# Designing a minibinder against a DUF559 domain protein

The target was a DUF559 domain-containing protein from *Parvularcula marina*.

Target sequence: MRTYQKHGSSQMADLAENRLAECLERAARGEARFVRGARLGPHMVDFFCMEARLVVELDCAPLRTESARTAHRLRLRSLEQRGYRVLRFWADHVEAAPASVERLVRQALGRGRRPLRHATPAPMPIAA

Starting binder sequence: MSEEYDARVFLDEDGDVYLNHPDSNGLIPDDSEVVKEVEVSREEFIRLLKYDDEELREWVESQ

Modelled complex:
């Protein structure tokens, strides 16, 4: 039996996710847009900005089994190989320092116009 | 030991500091722009959030 479940329905996780959404809206400054709950290949991600190919996710349970950590790393690699950049924030980071989250997202959005490290480098640019 | 739990802190050529969760790759500068990279525990990462920009840069430079 397969069910889709967003991470945790705890009150803390819901509040942190809403605060993250607010940080993303402020960082975007009307120039970019984040979609909540996007599907990218086999992955359901928390937030996605198509303009920057940027995924943003909340981490509500930072200590996990070794197999859970391995699964998260493989997920990151899969998204990276598909050309997406991934930001992940601990819930207590979002709670304690939302301005820091906003700034980091803005930095990532500014770099979204540059090739990712794992993206195929652009061929030689057209002379212009 | 557990590199998967260490956050990564980068200092670039412009003096900007980037704080990355262990499972993040969206704020990793190009190699040519990286002056220094420091791995920190989650506890250290949260403590660094209290630093202003100058304090953070100086902290990274001292590592």
């Amino acid at each position: 039996m397969r069910t889709y479940q967003k991470h945790g329905s705890s009150q803390m996780a819901d509040l942190a996710e809403n605060r993250l959404a607010e940080c993303l809206e402020r960082a975007a400054r009307g120039e970019a847009r984040f979609v909540r709950g996007a599907r990218l290949g086999p992955h359901m991600v928390d937030f996605f900005c198509m303009e920057a190919r940027l995924v943003v996710e909340l981490d509500c349970a930072p200590l996990r089994t070794e197999s859970a950590r391995t699964a998260h790393r493989l997920r990151l690699r899969s998204l990276e190989q598909r050309g997406y950049r991934v930001l992940r924030f601990w819930a207590d980071h979002v709670e304690a320092a939302p301005a820091s989250v906003e700034r980091l997202v803005r930095q990532a959005l500014g770099r979204g116009r540059r090739p990712l490290r794992h993206a195929t480098p652009a061929p030689m640019p057209i002379a212009a | 030991m557990s590199e998967e739990y260490d956050a990564r802190v980068f200092l670039d050529e412009d003096g900007d500091v980037y704080l990355n969760h262990p499972d993040s790759n969206g704020l990793i500068p190009d190699d040519s722009e990286v002056v220094k990279e420091v791995e920190v525990s989650r506890e250290e990462f949260i403590r660094l959030l209290k630093y202003d920009d100058e304090e953070l840069r100086e902290w990274v430079e001292s590592q």

All structures, and all verdicts on whether binding rose or fell, were computed rather than measured.

## The binder's second strand and adjoining loop

The first variant carried I28E, and predicted binding moved upward. In the binder's loop, Ile28 had only grazed the target's Arg111, and Glu28 only grazed its Pro115. The whole binder shifted, gaining contacts with the target's Arg117 and His118. An acid may suit this arginine-rich neighborhood, although Glu28 formed no salt bridge. The variant became the best design so far.

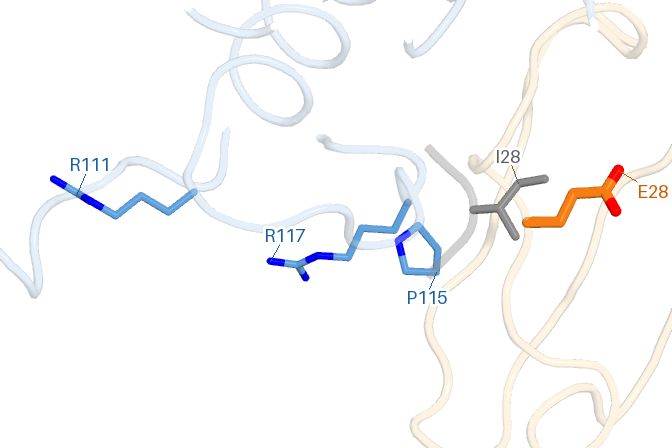
I28E near the target's Arg111, Pro115 and Arg117, with the old side chain gray, the new one orange and target residues blue. Dashes in these pictures mark polar contacts in a single prediction; the text counts only contacts that most of the models share.

After L19H, the modelled interface was plausibly much less stable. Leu19, on the binder's second strand, had rested against the target's His118, whereas His19 merely brushed the target's His93 and Leu104 as the binder moved. The position may prefer a nonpolar side chain. Leu19 was kept.

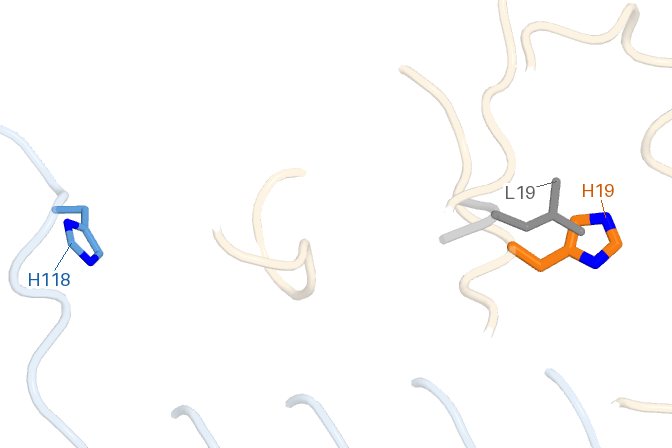
L19H with the target's His118.

Combining M1Q, S2A, H21R and F45L sent predicted binding sharply down. The binder's His21 had hydrogen-bonded to the target's Asp59 and Trp90. Arg21 formed a salt bridge with Asp59 but lost the bond to Trp90 and brought positive charge close to the target's Arg88. Binder Leu45 also lacked the contact Phe45 had made with the target's His93. No single change could be blamed, and all were dropped.

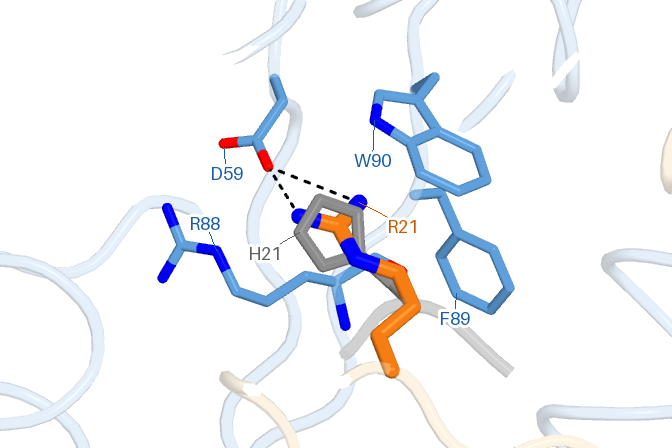
H21R with the target's Asp59, Arg88, Phe89 and Trp90.

With S2M, H21E, N25R and L49T in place, predicted binding fell steeply. The binder could not be placed reliably, so the new contacts were unknown. The changes removed His21, Asn25 and Leu49, which had engaged the target's Trp90, Val86 and His93, respectively, and any of these losses could have mattered. The variant was discarded.

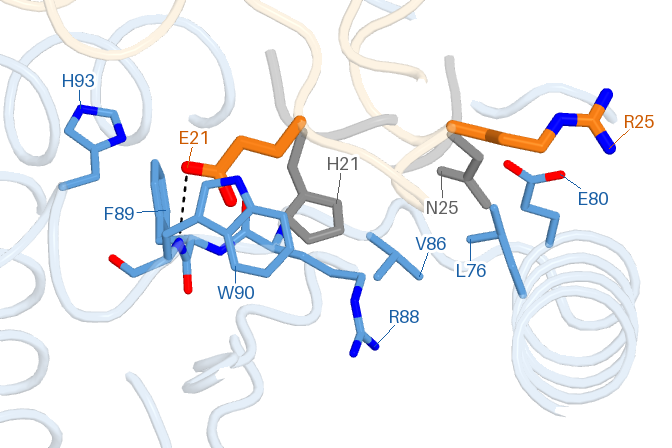
H21E and N25R with target residues including Val86, Arg88 and Trp90.

D23E seemed to diminish predicted affinity greatly. The binder's Asp23 had formed a salt bridge with the target's Arg64. In a shifted complex, the longer Glu23 paired with the target's Arg88 instead, but also approached its Asp59, where like charges may have repelled. The change was not adopted.

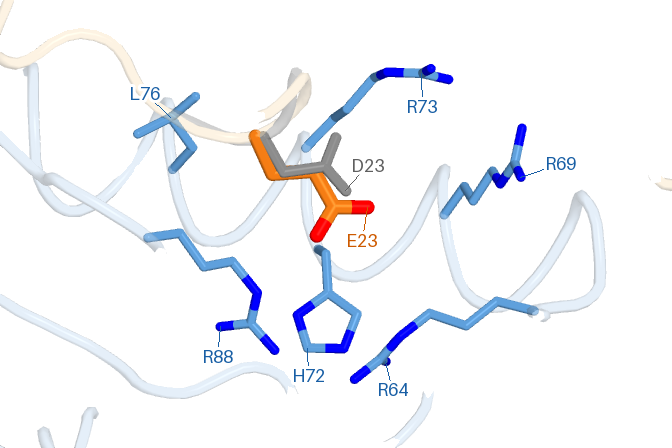
D23E with target residues including Arg64, His72 and Arg88.

For L19Q, the direction of predicted binding was steeply downward. The binder shifted again, and Gln19 lost the target's His118 while scarcely reaching its Leu104. As with histidine, a polar group appeared to be a poor substitute for leucine, which stayed.

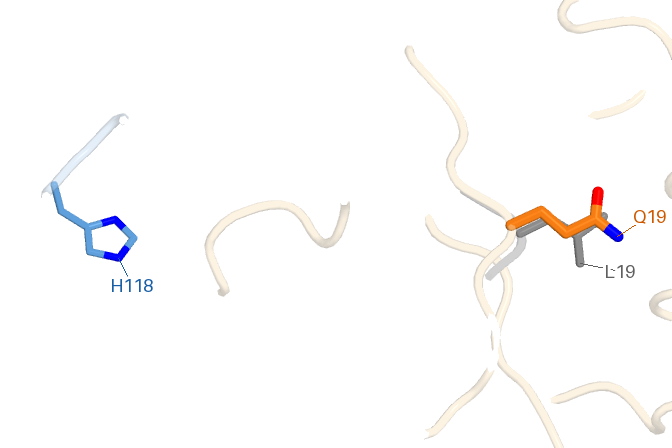
L19Q with the target's His118.

## The loop and the first helix

After D23E and L49V together, the modelled interface was plausibly more stable. Binder Glu23 again traded the target's Arg64 for Arg88, and Val49, in the first helix, kept leucine's contacts with the target's His93 and Ala97. Because D23E alone had fared badly, L49V made the difference in this pairing, though its contacts did not explain why. The smaller side chain may have let the shifted binder settle better. This became the best design so far.

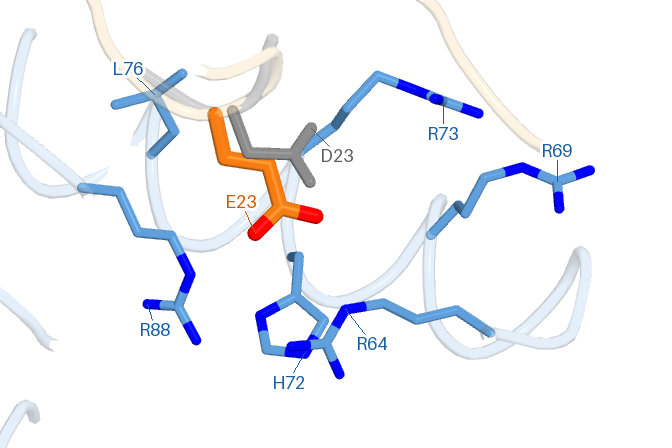
D23E beside target residues including Arg64, Leu76 and Arg88.

Predicted binding went far down with E28N and I46V. Binder Asn28 gained a backbone hydrogen bond to the target's Arg111 but gave up the negative charge. In the helix, Ile46 had lain against the target's Asp92 and His93, whereas the shorter Val46 hardly reached Asp92. Either loss could have been responsible, and neither change was kept.

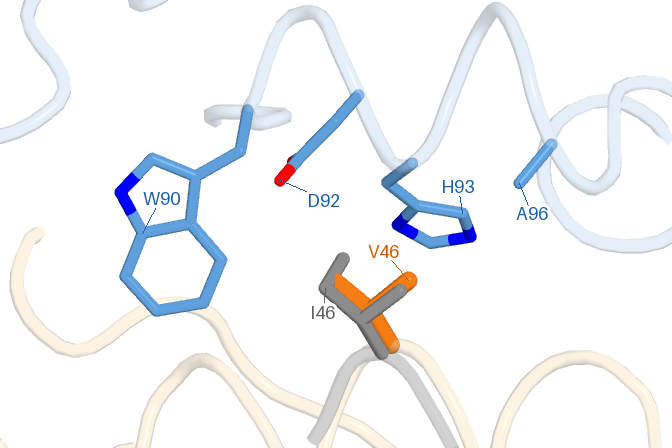
I46V with the target's Trp90, Asp92, His93 and Ala96.

With E28W in place, predicted binding fell. Binder Trp28 also made a backbone hydrogen bond to the target's Arg111, while the salt bridge between binder Asp53 and target Arg103 disappeared. Glutamate had now outperformed both isoleucine and tryptophan, suggesting that charge mattered more than bulk here. Glu28 remained.

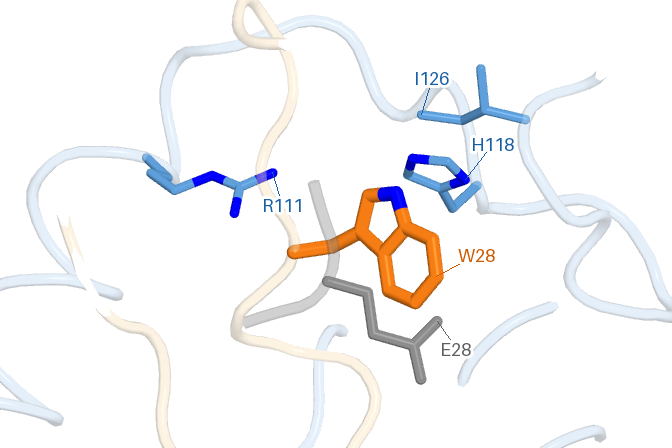
E28W with the target's Arg111, His118 and Ile126.

P29Q and R42K together seemed to diminish predicted affinity. Binder position 29 stayed at the fringe of the target's Arg111. Lys42 preserved arginine's salt bridge with the target's Asp92 and its contact with Trp90, but no longer reached Pro62. Lost packing or a loop loosened by removing proline might explain the result. Both changes were set aside.

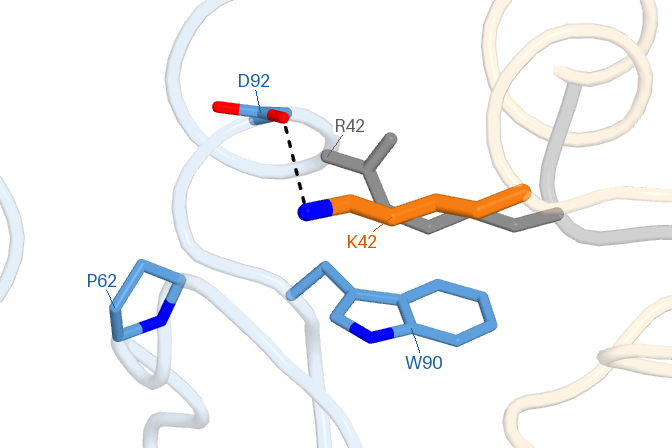
R42K with the target's Pro62, Trp90 and Asp92.

The combination of L27A, E33D, F45Y and I46L moved predicted binding downward. The binder's Leu27 had nestled among the target's Leu87, Leu104, Gln107 and Ala108, but Ala27 only skimmed Leu87. Binder Asp33 lost glutamate's salt bridge to the target's Arg111. In the helix, Leu46 kept the old contacts and Tyr45 added a hydrogen bond to the target's His93. The losses apparently outweighed that gain, and the set was dropped.

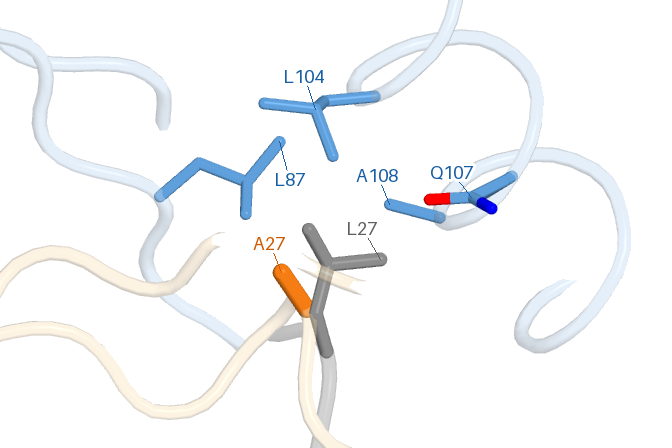
L27A with the target's Leu87, Leu104, Gln107 and Ala108.

After L27Y, the modelled interface was plausibly far less stable. Binder Tyr27 retained the target's Gln107 and Ala108 and reached Arg111, but left Leu87 and Leu104. Its ring was probably too large for this nonpolar patch. Leu27 was retained.

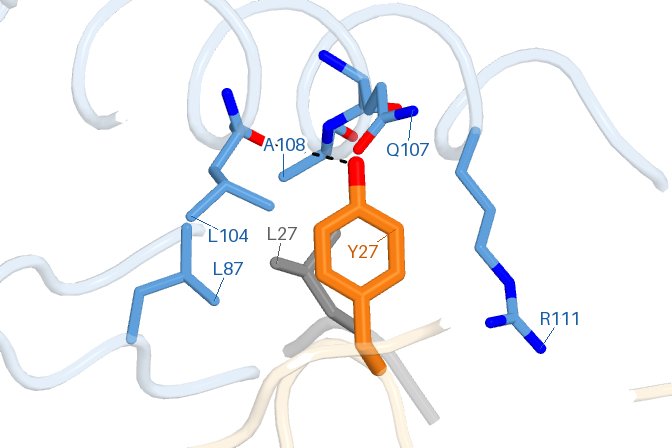
L27Y with the target's Leu87, Leu104, Gln107, Ala108 and Arg111.

## The strand and loop around binder His21

Predicted binding went down sharply with Y5R, L19E, E23D and S24D. Binder Glu19 gained a hydrogen bond to the target's Ser100 and a salt bridge with Arg103. However, binder Asp23 lost the salt bridge to the target's Arg88, Asp24 lost serine's hydrogen bond to the Arg88 backbone, and Arg5 lost tyrosine's contact with the target's Arg69. The weaker hold on Arg88 was one possible cause. Nothing was carried forward.

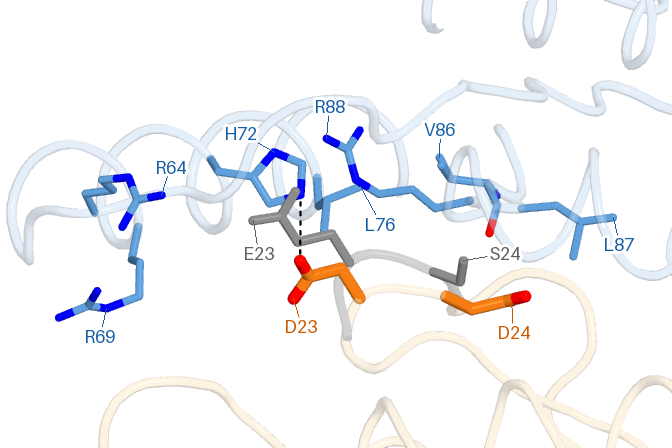
E23D and S24D with target residues including His72, Leu87 and Arg88.

With Y5W, Y18E, L19E and D53N in place, predicted binding fell heavily. Binder Glu18 and Glu19 formed salt bridges with the target's Arg111 and Arg103, respectively, while Asn53 lost its bridge to Arg103 and Trp5 made little contact with the target's Arg69. New ion pairs may not have repaid the cost of placing a charge against the target's Leu104, though the changes were not separated. The variant was rejected.

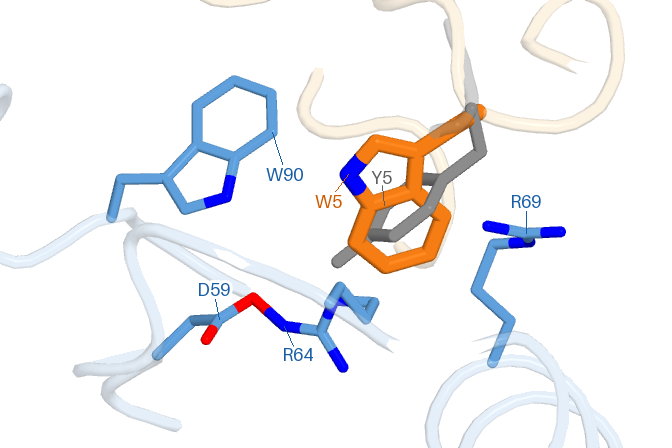
Y5W with the target's Asp59, Arg64, Arg69 and Trp90.

L19P, N25V, L27V and D53E together seemed to enhance predicted affinity. Binder Pro19 kept a nonpolar contact with the target's Leu104. Val25 gave up asparagine's side-chain hydrogen bond to the target's Val86, but preserved their backbone pairing and lay against both Val86 and Leu76. Binder Val27 still met the target's Leu87 and Ala108, and Glu53 touched Arg103 without a salt bridge. Compact nonpolar side chains may suit this surface, although none was tested alone. This became the best design so far.

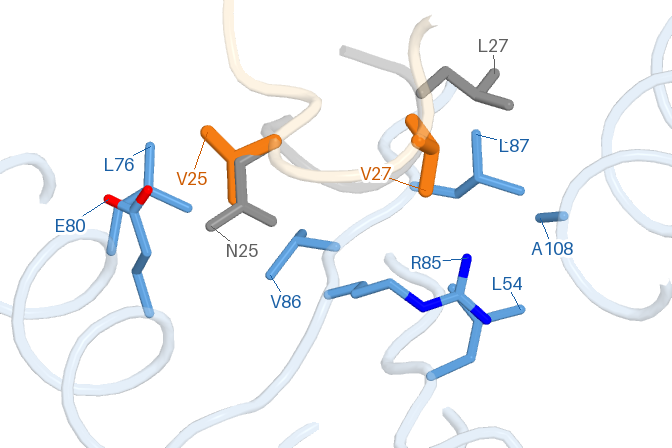
L27V and N25V with target residues including Leu76, Val86, Leu87 and Ala108.

For E4G, N20Y, H21D and V27D, predicted binding headed steeply downward. Binder Gly4 and Tyr20 made no lasting target contact. Asp21 kept a hydrogen bond to the target's Trp90 but placed negative charge beside its Asp59. Binder Asp27 formed salt bridges with the target's Arg85 and Arg111, yet sat against nonpolar Leu87 and Ala108. Either acid could have been costly, and the changes were abandoned.

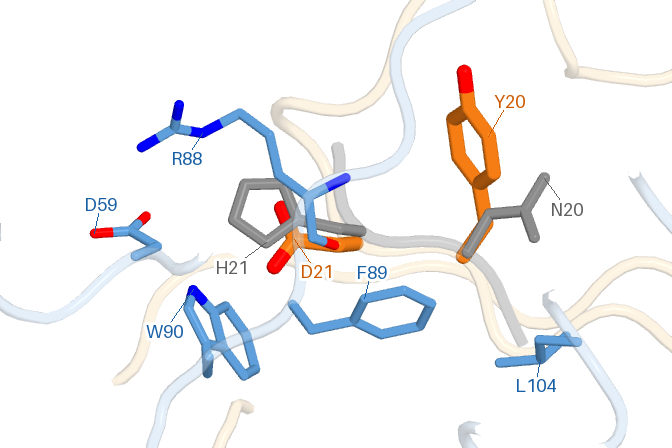
H21D and N20Y with target residues including Asp59, Trp90 and Leu104.

After H21N, the modelled interface was plausibly less stable. Binder Asn21 retained the hydrogen bond to the target's Asp59 but lost both the bond to Trp90 and the contact with Phe89. Histidine's ring apparently combined hydrogen bonding and packing in a way the amide could not. His21 stayed.

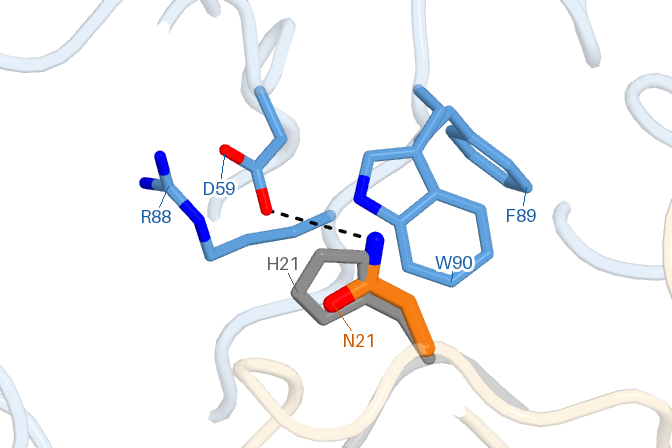
H21N with the target's Asp59, Arg88, Phe89 and Trp90.

## What the target wants from a binder

The best design overall carried L19P, D23E, N25V, L27V, I28E, L49V and D53E. It was predicted to bind far better than the starting design, with a confidently modelled interface.

Final binder sequence: MSEEYDARVFLDEDGDVYPNHPESVGVEPDDSEVVKEVEVSREEFIRLVKYDEEELREWVESQ

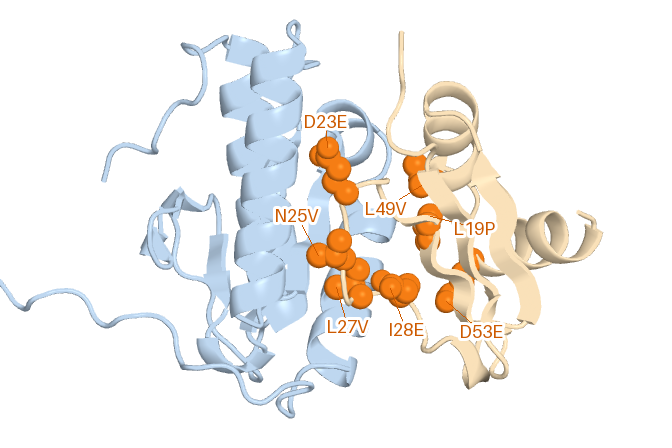
The final complex, with the target pale blue, the binder pale orange and side chains that differ from the start as orange spheres.

The predictions favored histidine at binder position 21, bonded to the target's Asp59 and Trp90, with Ser24 and Val25 holding the backbone of the target's Arg88 and Val86. They favored modest nonpolar side chains at binder positions 19, 25 and 27, facing the target's Leu104, Leu76 and Leu87. The binder's Arg42, Phe45, Ile46 and Val49 covered the target surface from Trp90 to Ala97, with Arg42 paired to Asp92. Glutamate was favored at binder positions 28 and 33 near the target's Arg111, and at 23 beside its Arg88, though there only alongside Val49.

The predictions argued against replacing binder His21, putting polar residues at position 19 or placing a large ring at 27. Less certainly, they disfavored alanine or aspartate at 27 and a shorter side chain at 46. New salt bridges offered no assurance of better predicted binding when they came with lost packing or a like charge nearby.